# Side-chain replacements in a minibinder against a DUF1844 protein

Target, a DUF1844 domain-containing protein from Actinomycetota: MSETNEQITDLADVPAVEIVARYSIELLNVAAVHCGLAENGREADLDEARKLINAVAGLITGAAAYMGDQHARILRNALREVQLAFREASPIKDAPGEGPGEKFTGPVN

Starting binder, 92 residues: SRRALIALSIAEFLLLMLIEEIKNSDDKEKASERLLYIIDNVEAADEASKKFKKRLKSAAKKYKDDIETLYFIAEQFFDFVEELYEEAERRR

Structure prediction before any mutation:
Amino acid sequence: MSETNEQITDLADVPAVEIVARYSIELLNVAAVHCGLAENGREADLDEARKLINAVAGLITGAAAYMGDQHARILRNALREVQLAFREASPIKDAPGEGPGEKFTGPVN
Amino acid sequence: SRRALIALSIAEFLLLMLIEEIKNSDDKEKASERLLYIIDNVEAADEASKKFKKRLKSAAKKYKDDIETLYFIAEQFFDFVEELYEEAERRR
């Protein structure tokens, strides 16, 4: 009886790959906002964007083996686009391989 | 644009997750609403793409209780989004 609502909303019942994927999307969305891409014209905060991109790159790298090739490819595409958005927003560009997340992904092009 | 490429990638991923859930689960509740949400987050630039998107959106509403049709629509929209992403990437 006590499990009905908890089972419906309990993250422990959600497959790990799905948990990681959904939160990776959330992190990528917030990182994009901090790269200056919010529709409402919110100002960029590249320090926050860098933190989020570094974290989510690690998360995606750690989960890739469990996602399947198509899921991993698509999520990596989103990460790449956010990394490129960071570069475009940066007044001083990081050297290749030194941008956020690039210790996990390699240089972004 | 960069925002468009990010949005397309995220939409493609959400569609893939939805397709897998429909395929592997008997719980189809809210499948139509989830599909409509994803469709609404994809922008189409040319008139043919806008018409195709509008047609799939209308179908998802019309067949909201028909999971086999929703599955087909989701697969069609997935292919459409992949095509849009590839076009946008070529123009970068």

The target site is mostly helical. Its hydrophobic centre includes Ala21, Ile25, Ile74, Leu75, Ala78 and Val82, bordered by charged Glu18, Arg22, Arg73, Arg80, Glu81 and Glu88. The binder meets it mainly through helices 1 and 4.

All structures and binding effects here are computed, and would need experiments to confirm them. Each step is compared with the baseline, the best design so far.

## Step 1: L5P+L16K+M17K+E21P

Problem: What do two prolines and two lysines do in helix 1?

Solution: Predicted binding is far weaker, so the baseline stays. The original residues contact target Glu81, Gln70, His71 and Arg22, whereas the variant cannot be placed reliably. Proline probably disrupts the helix, though the lysines may contribute.

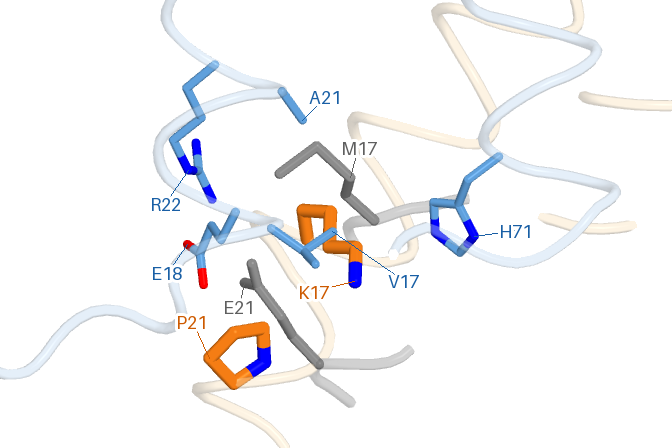
M17K and E21P overlaid on the baseline pose near target Glu18, Ala21 and Arg22, with old side chains gray, new ones orange and target residues blue. Here and below, any dashes link polar atoms that lie close in one sampled model; the text follows the consensus of the predictions, so the two can differ.

## Step 2: F13D+R34K+Y85M+R92K

Problem: How does a set that replaces two aromatic residues fare?

Solution: It comes out far behind in the prediction, with no dependable binding geometry. Binder Phe13 normally nestles among target Ala21, Ile25, His71, Ile74 and Leu75. Burying aspartate there is probably costly, but binder Tyr85 also gives up its hydrogen bond to target Glu81.

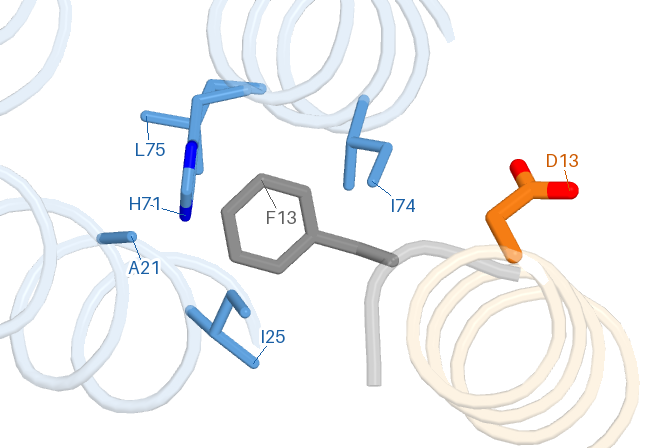
F13D beside target Ala21, Ile25, His71, Ile74 and Leu75.

## Step 3: I6V+E21R

Problem: What follows from trimming one helix 1 side chain and reversing another's charge?

Solution: Predicted affinity increases greatly, and both replacements enter the baseline. Binder Val6 keeps isoleucine's contacts with target Glu81 and Val82 and adds Leu37. Binder position 21 switches its salt bridge from target Arg22 to Glu18, and its like-charged neighbour from Glu18 to Arg22. Better fit, better charge pairing or both could explain the gain.

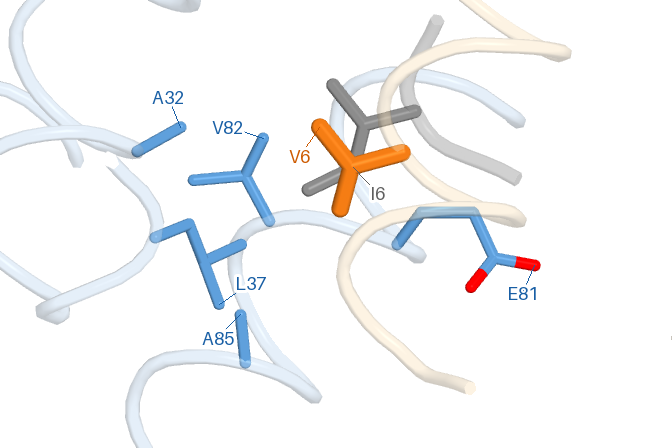
I6V near target Leu37, Glu81 and Val82.

## Step 4: L14F+E20D+R21K+K28Y

Problem: What do two new aromatics and two conservative replacements bring?

Solution: The modelled interaction gets much weaker. Binder Leu14 only grazes target Ile25, while Phe14 presses against Ile25 and Met1. Binder Asp20 hydrogen-bonds to target His71, Lys21 retains the salt bridge, and loop residue Tyr28 makes no lasting contact. The hydrogen bond from binder Tyr85 to target Asn77 disappears. Extra bulk at position 14 may shift the helix, but its effect is not isolated.

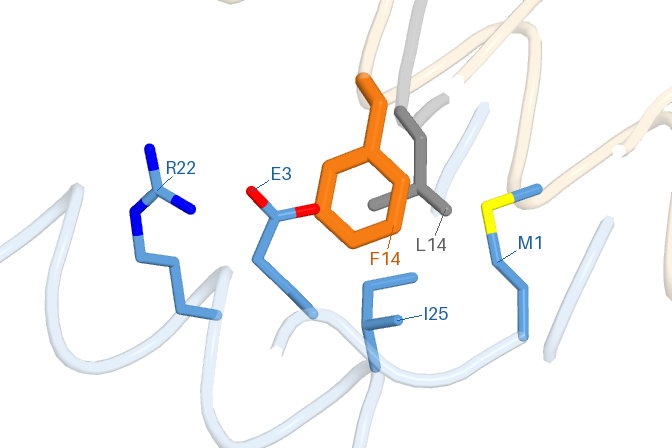
L14F with target Met1, Glu3, Arg22 and Ile25.

## Step 5: A7Q+S9V

Problem: What happens when two small helix 1 residues grow?

Solution: Predicted binding is stronger, and both are carried forward. Binder Ser9 touches only target Ala78, whereas Val9 also reaches Ile74 and Asn77, plausibly filling the surface better. Binder Gln7 brushes target Glu39, where alanine made no lasting contact, so it may share the credit.

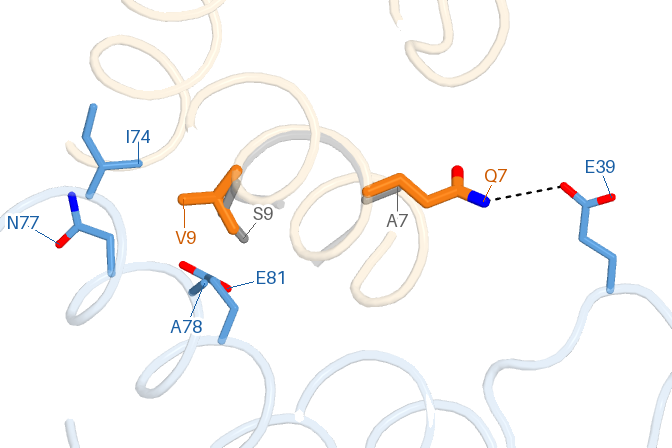
S9V and A7Q with target Glu39, Ile74, Asn77, Ala78 and Glu81.

## Step 6: I67R+V81A

Problem: Does making helix 4 less hydrophobic matter?

Solution: Predicted affinity is essentially unchanged, and the baseline stays. Neither position engages the target before or after, which likely explains the indifference.

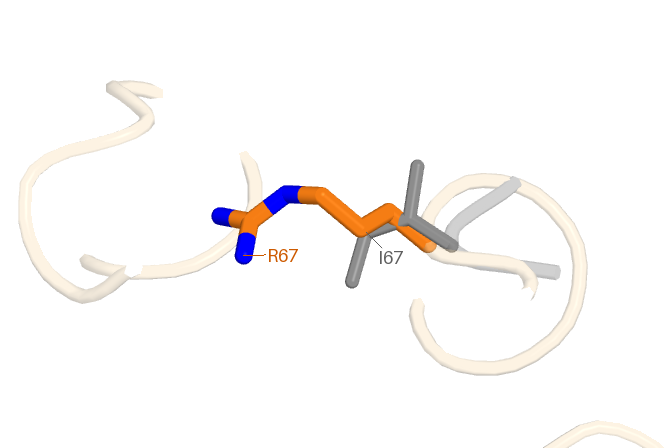
I67R, with no target residue near enough to draw.

## Step 7: L5I+R34L+F78N+Y85D

Problem: How does a set that makes two helix 4 aromatics small and polar perform?

Solution: Predicted affinity decreases sharply, and no trustworthy pose emerges. In the baseline, binder Phe78 covers target Ile74, while binder Tyr85 lies against target Asn77 and hydrogen-bonds to Glu81. Losing these rings is a plausible cause, although the other two replacements cannot be excluded.

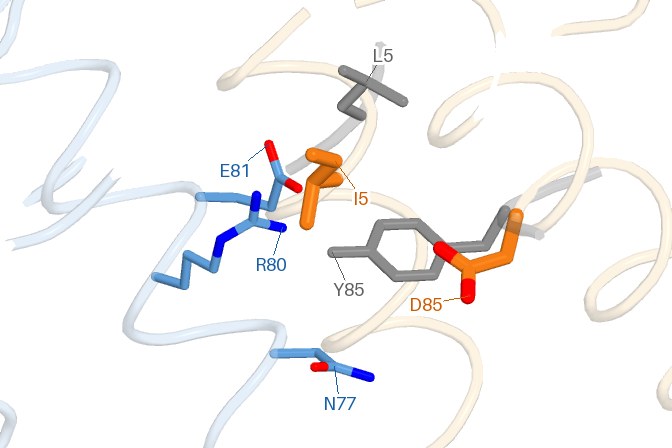
Y85D and L5I overlaid on the baseline pose near target Asn77, Arg80 and Glu81.

## Step 8: L5A+I19L

Problem: What comes of shortening binder Leu5 and reshaping Ile19?

Solution: The prediction is about level, so neither is kept. Binder Ala5 still touches target Glu81, and position 19 stays off the interface. Leucine's extra bulk at position 5 appears dispensable.

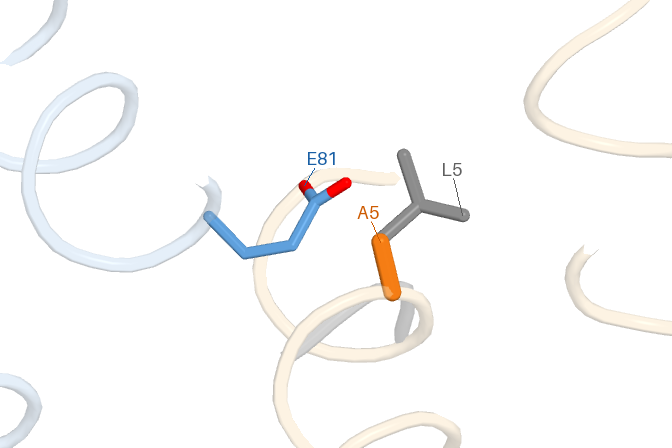
L5A beside target Glu81.

## Step 9: E20D+E43S

Problem: What is the effect of swapping two glutamates for shorter residues?

Solution: The modelled interaction hardly changes, leaving the baseline in place. Binder Asp20 trades glutamate's packing against target His71 for a hydrogen bond, perhaps an even exchange. Loop position 43 has no stable target partner either way.

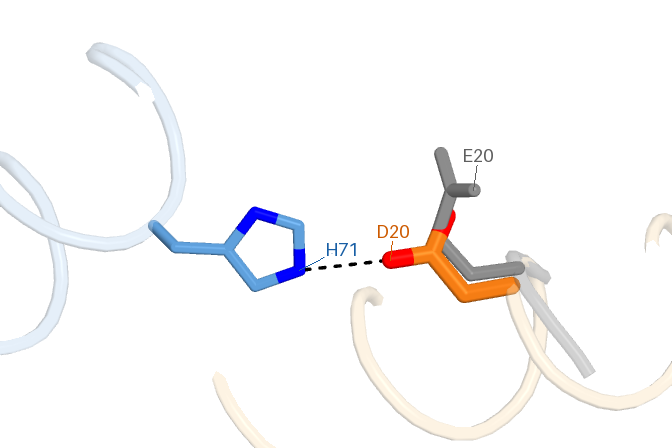
E20D beside target His71.

## Step 10: R3I+F13W+K30L+R34Q

Problem: How does the binder fare with a larger ring and three fewer positive charges?

Solution: It falls far behind in the prediction. Binder Trp13 keeps most of phenylalanine's partners but loses target Leu75. Binder Ile3 scarcely reaches target Leu37 and Glu39, where arginine rested, and K30L removes a salt bridge to target Glu6. Poorer ring fit and lost charge are both plausible causes.

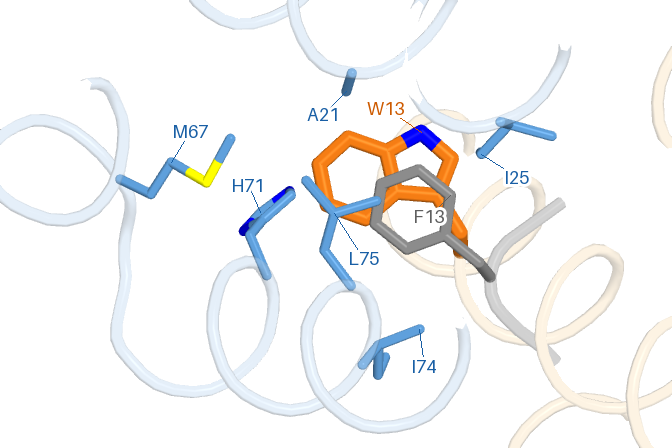
F13W among target Ala21, Ile25, Met67, His71, Ile74 and Leu75.

## Step 11: V6P+K30A

Problem: What do a proline in helix 1 and an alanine in a loop do?

Solution: Predicted binding is much weaker, and the binder's placement becomes uncertain. Binder Val6 had fitted against target Leu37, Glu81 and Val82. Proline lacks a backbone hydrogen-bond donor and may distort this turn. Losing binder Lys30's salt bridge could add to the cost.

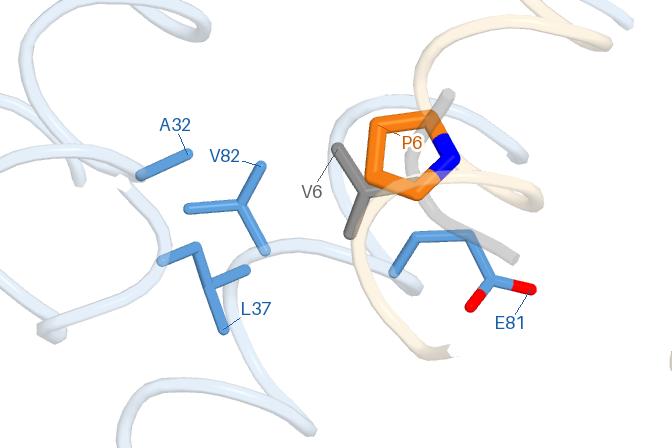
V6P near target Ala32, Leu37, Glu81 and Val82.

## Step 12: L5N+L14V

Problem: What happens when two helix 1 leucines are replaced?

Solution: Predicted affinity holds roughly steady, and the baseline remains. Like the leucines, binder Asn5 rests against target Glu81 and binder Val14 skims target Ile25. Neither position seems to require leucine.

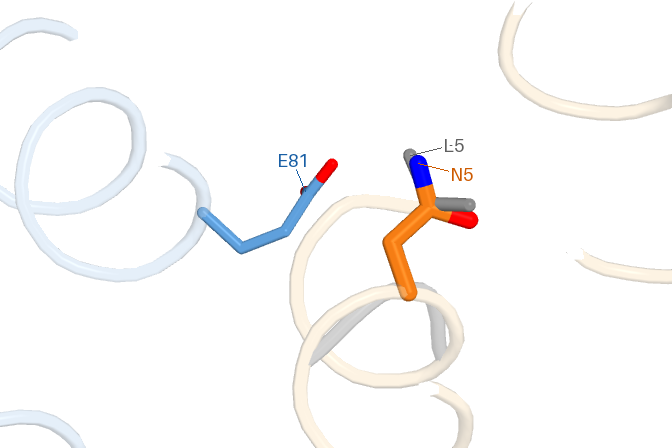
L5N beside target Glu81.

## Step 13: L14Q+I19L+E20D+E43S

Problem: How does glutamine at position 14 combine with three replacements seen earlier?

Solution: The variant comes out ahead in the prediction, and all four join the baseline. Binder Gln14 lightly touches target Asn29 as well as Ile25, and binder Asp20 hydrogen-bonds to target His71. Binder Ile10 and Met17 gain packing with target Asn29 and Ala21, respectively. The other three replacements appeared in the neutral steps 8 and 9, which points to Gln14, though a combined effect is possible.

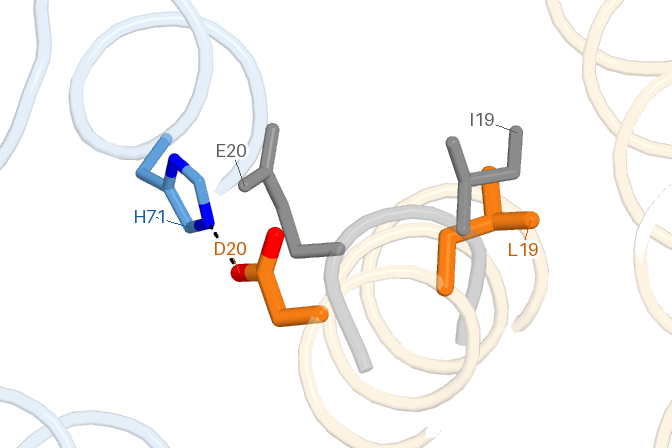
E20D and I19L with target His71.

## Step 14: A45E+E89R

Problem: What follows from adding a loop charge and reversing one in helix 4?

Solution: Predicted binding is about the same, so neither is adopted. Binder Glu89 pairs with target Arg80 but sits near Glu81. Arginine loses the pairing and swaps one repulsion for another, while binder Glu45 stays off the interface. These contacts do not fully explain the absence of a penalty.

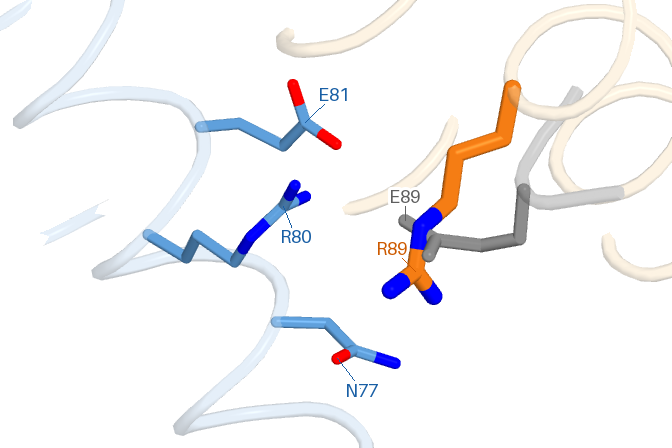
E89R near target Asn77, Arg80 and Glu81.

## Step 15: R2K+E12F+R21K+R34N

Problem: What does replacing three arginines and a glutamate do?

Solution: The modelled interaction gets far weaker. Binder Arg2 bridges target Glu81 and Glu88 and lies across Leu84 and Ala85; lysine keeps only Glu88 of these and picks up Leu37. Binder Phe12 and Lys21 retain their predecessors' partners, while Asn34 loses a faint touch on target Glu6. Arginine's broad charged group may matter at position 2, but contacts from binder Gln7, Ile10 and Phe78 also vanish.

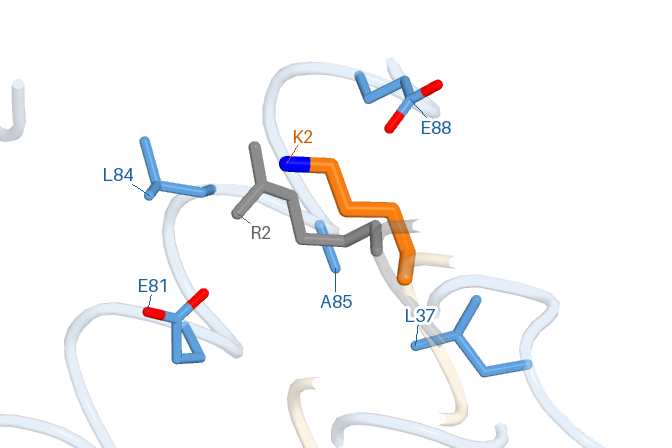
R2K with target Leu37, Glu81, Leu84, Ala85 and Glu88.

## Step 16: E33K+E89R

Problem: How does E89R fare alongside a charge reversal in helix 2?

Solution: Predicted affinity barely moves, and the baseline stands. Binder Lys33 has no stable target partner. Binder Arg89 hydrogen-bonds to target Asn77 but gives up the Arg80 salt bridge, which again appears dispensable.

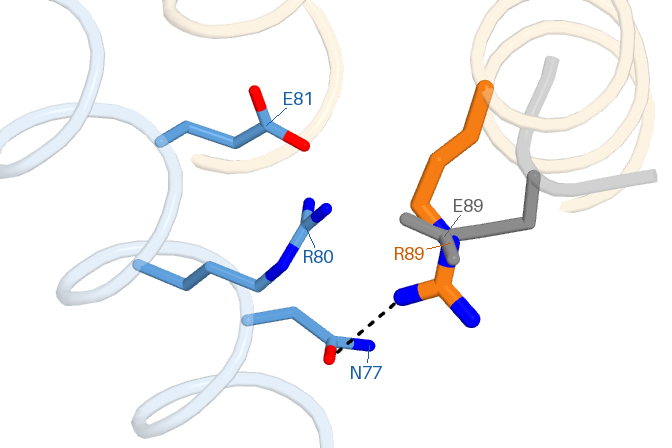
E89R beside target Asn77, Arg80 and Glu81.

## The resulting design

The best design comes from step 13 and carries I6V+A7Q+S9V+L14Q+I19L+E20D+E21R+E43S. Its predicted binding is far stronger than the starting binder's, with a confidently modelled interface.

Final sequence: SRRALVQLVIAEFQLLMLLDRIKNSDDKEKASERLLYIIDNVSAADEASKKFKKRLKSAAKKYKDDIETLYFIAEQFFDFVEELYEEAERRR

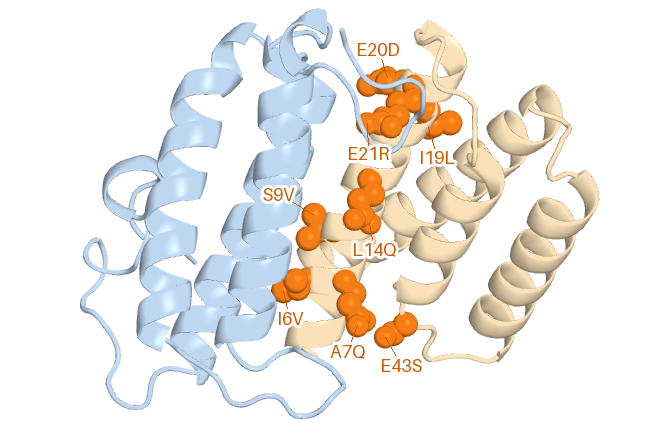
The final complex, with the target pale blue, the binder pale orange and side chains that differ from the start as orange spheres.

## What this target wants from a binder

Because replacements came in groups, single-position preferences are inferences. The predictions favor an unbroken helix 1 with a nonpolar face: Phe13 in the target's hydrophobic centre, compact valines at 6 and 9, and Ile10 and Met17 alongside. Aromatic Phe78 and Tyr85 support it from helix 4.

Around the rim, they favor binder Arg2 against target Glu81 and Glu88, binder Arg21 near target Glu18, and polar glutamines at binder positions 7 and 14. Binder positions 5, 20 and 89 tolerate some variation.

The predictions argue against proline in helix 1, and against combinations that put aspartate or tryptophan at 13, add a ring at 14, remove the rings at 78 and 85, or replace binder Arg2 or Arg3.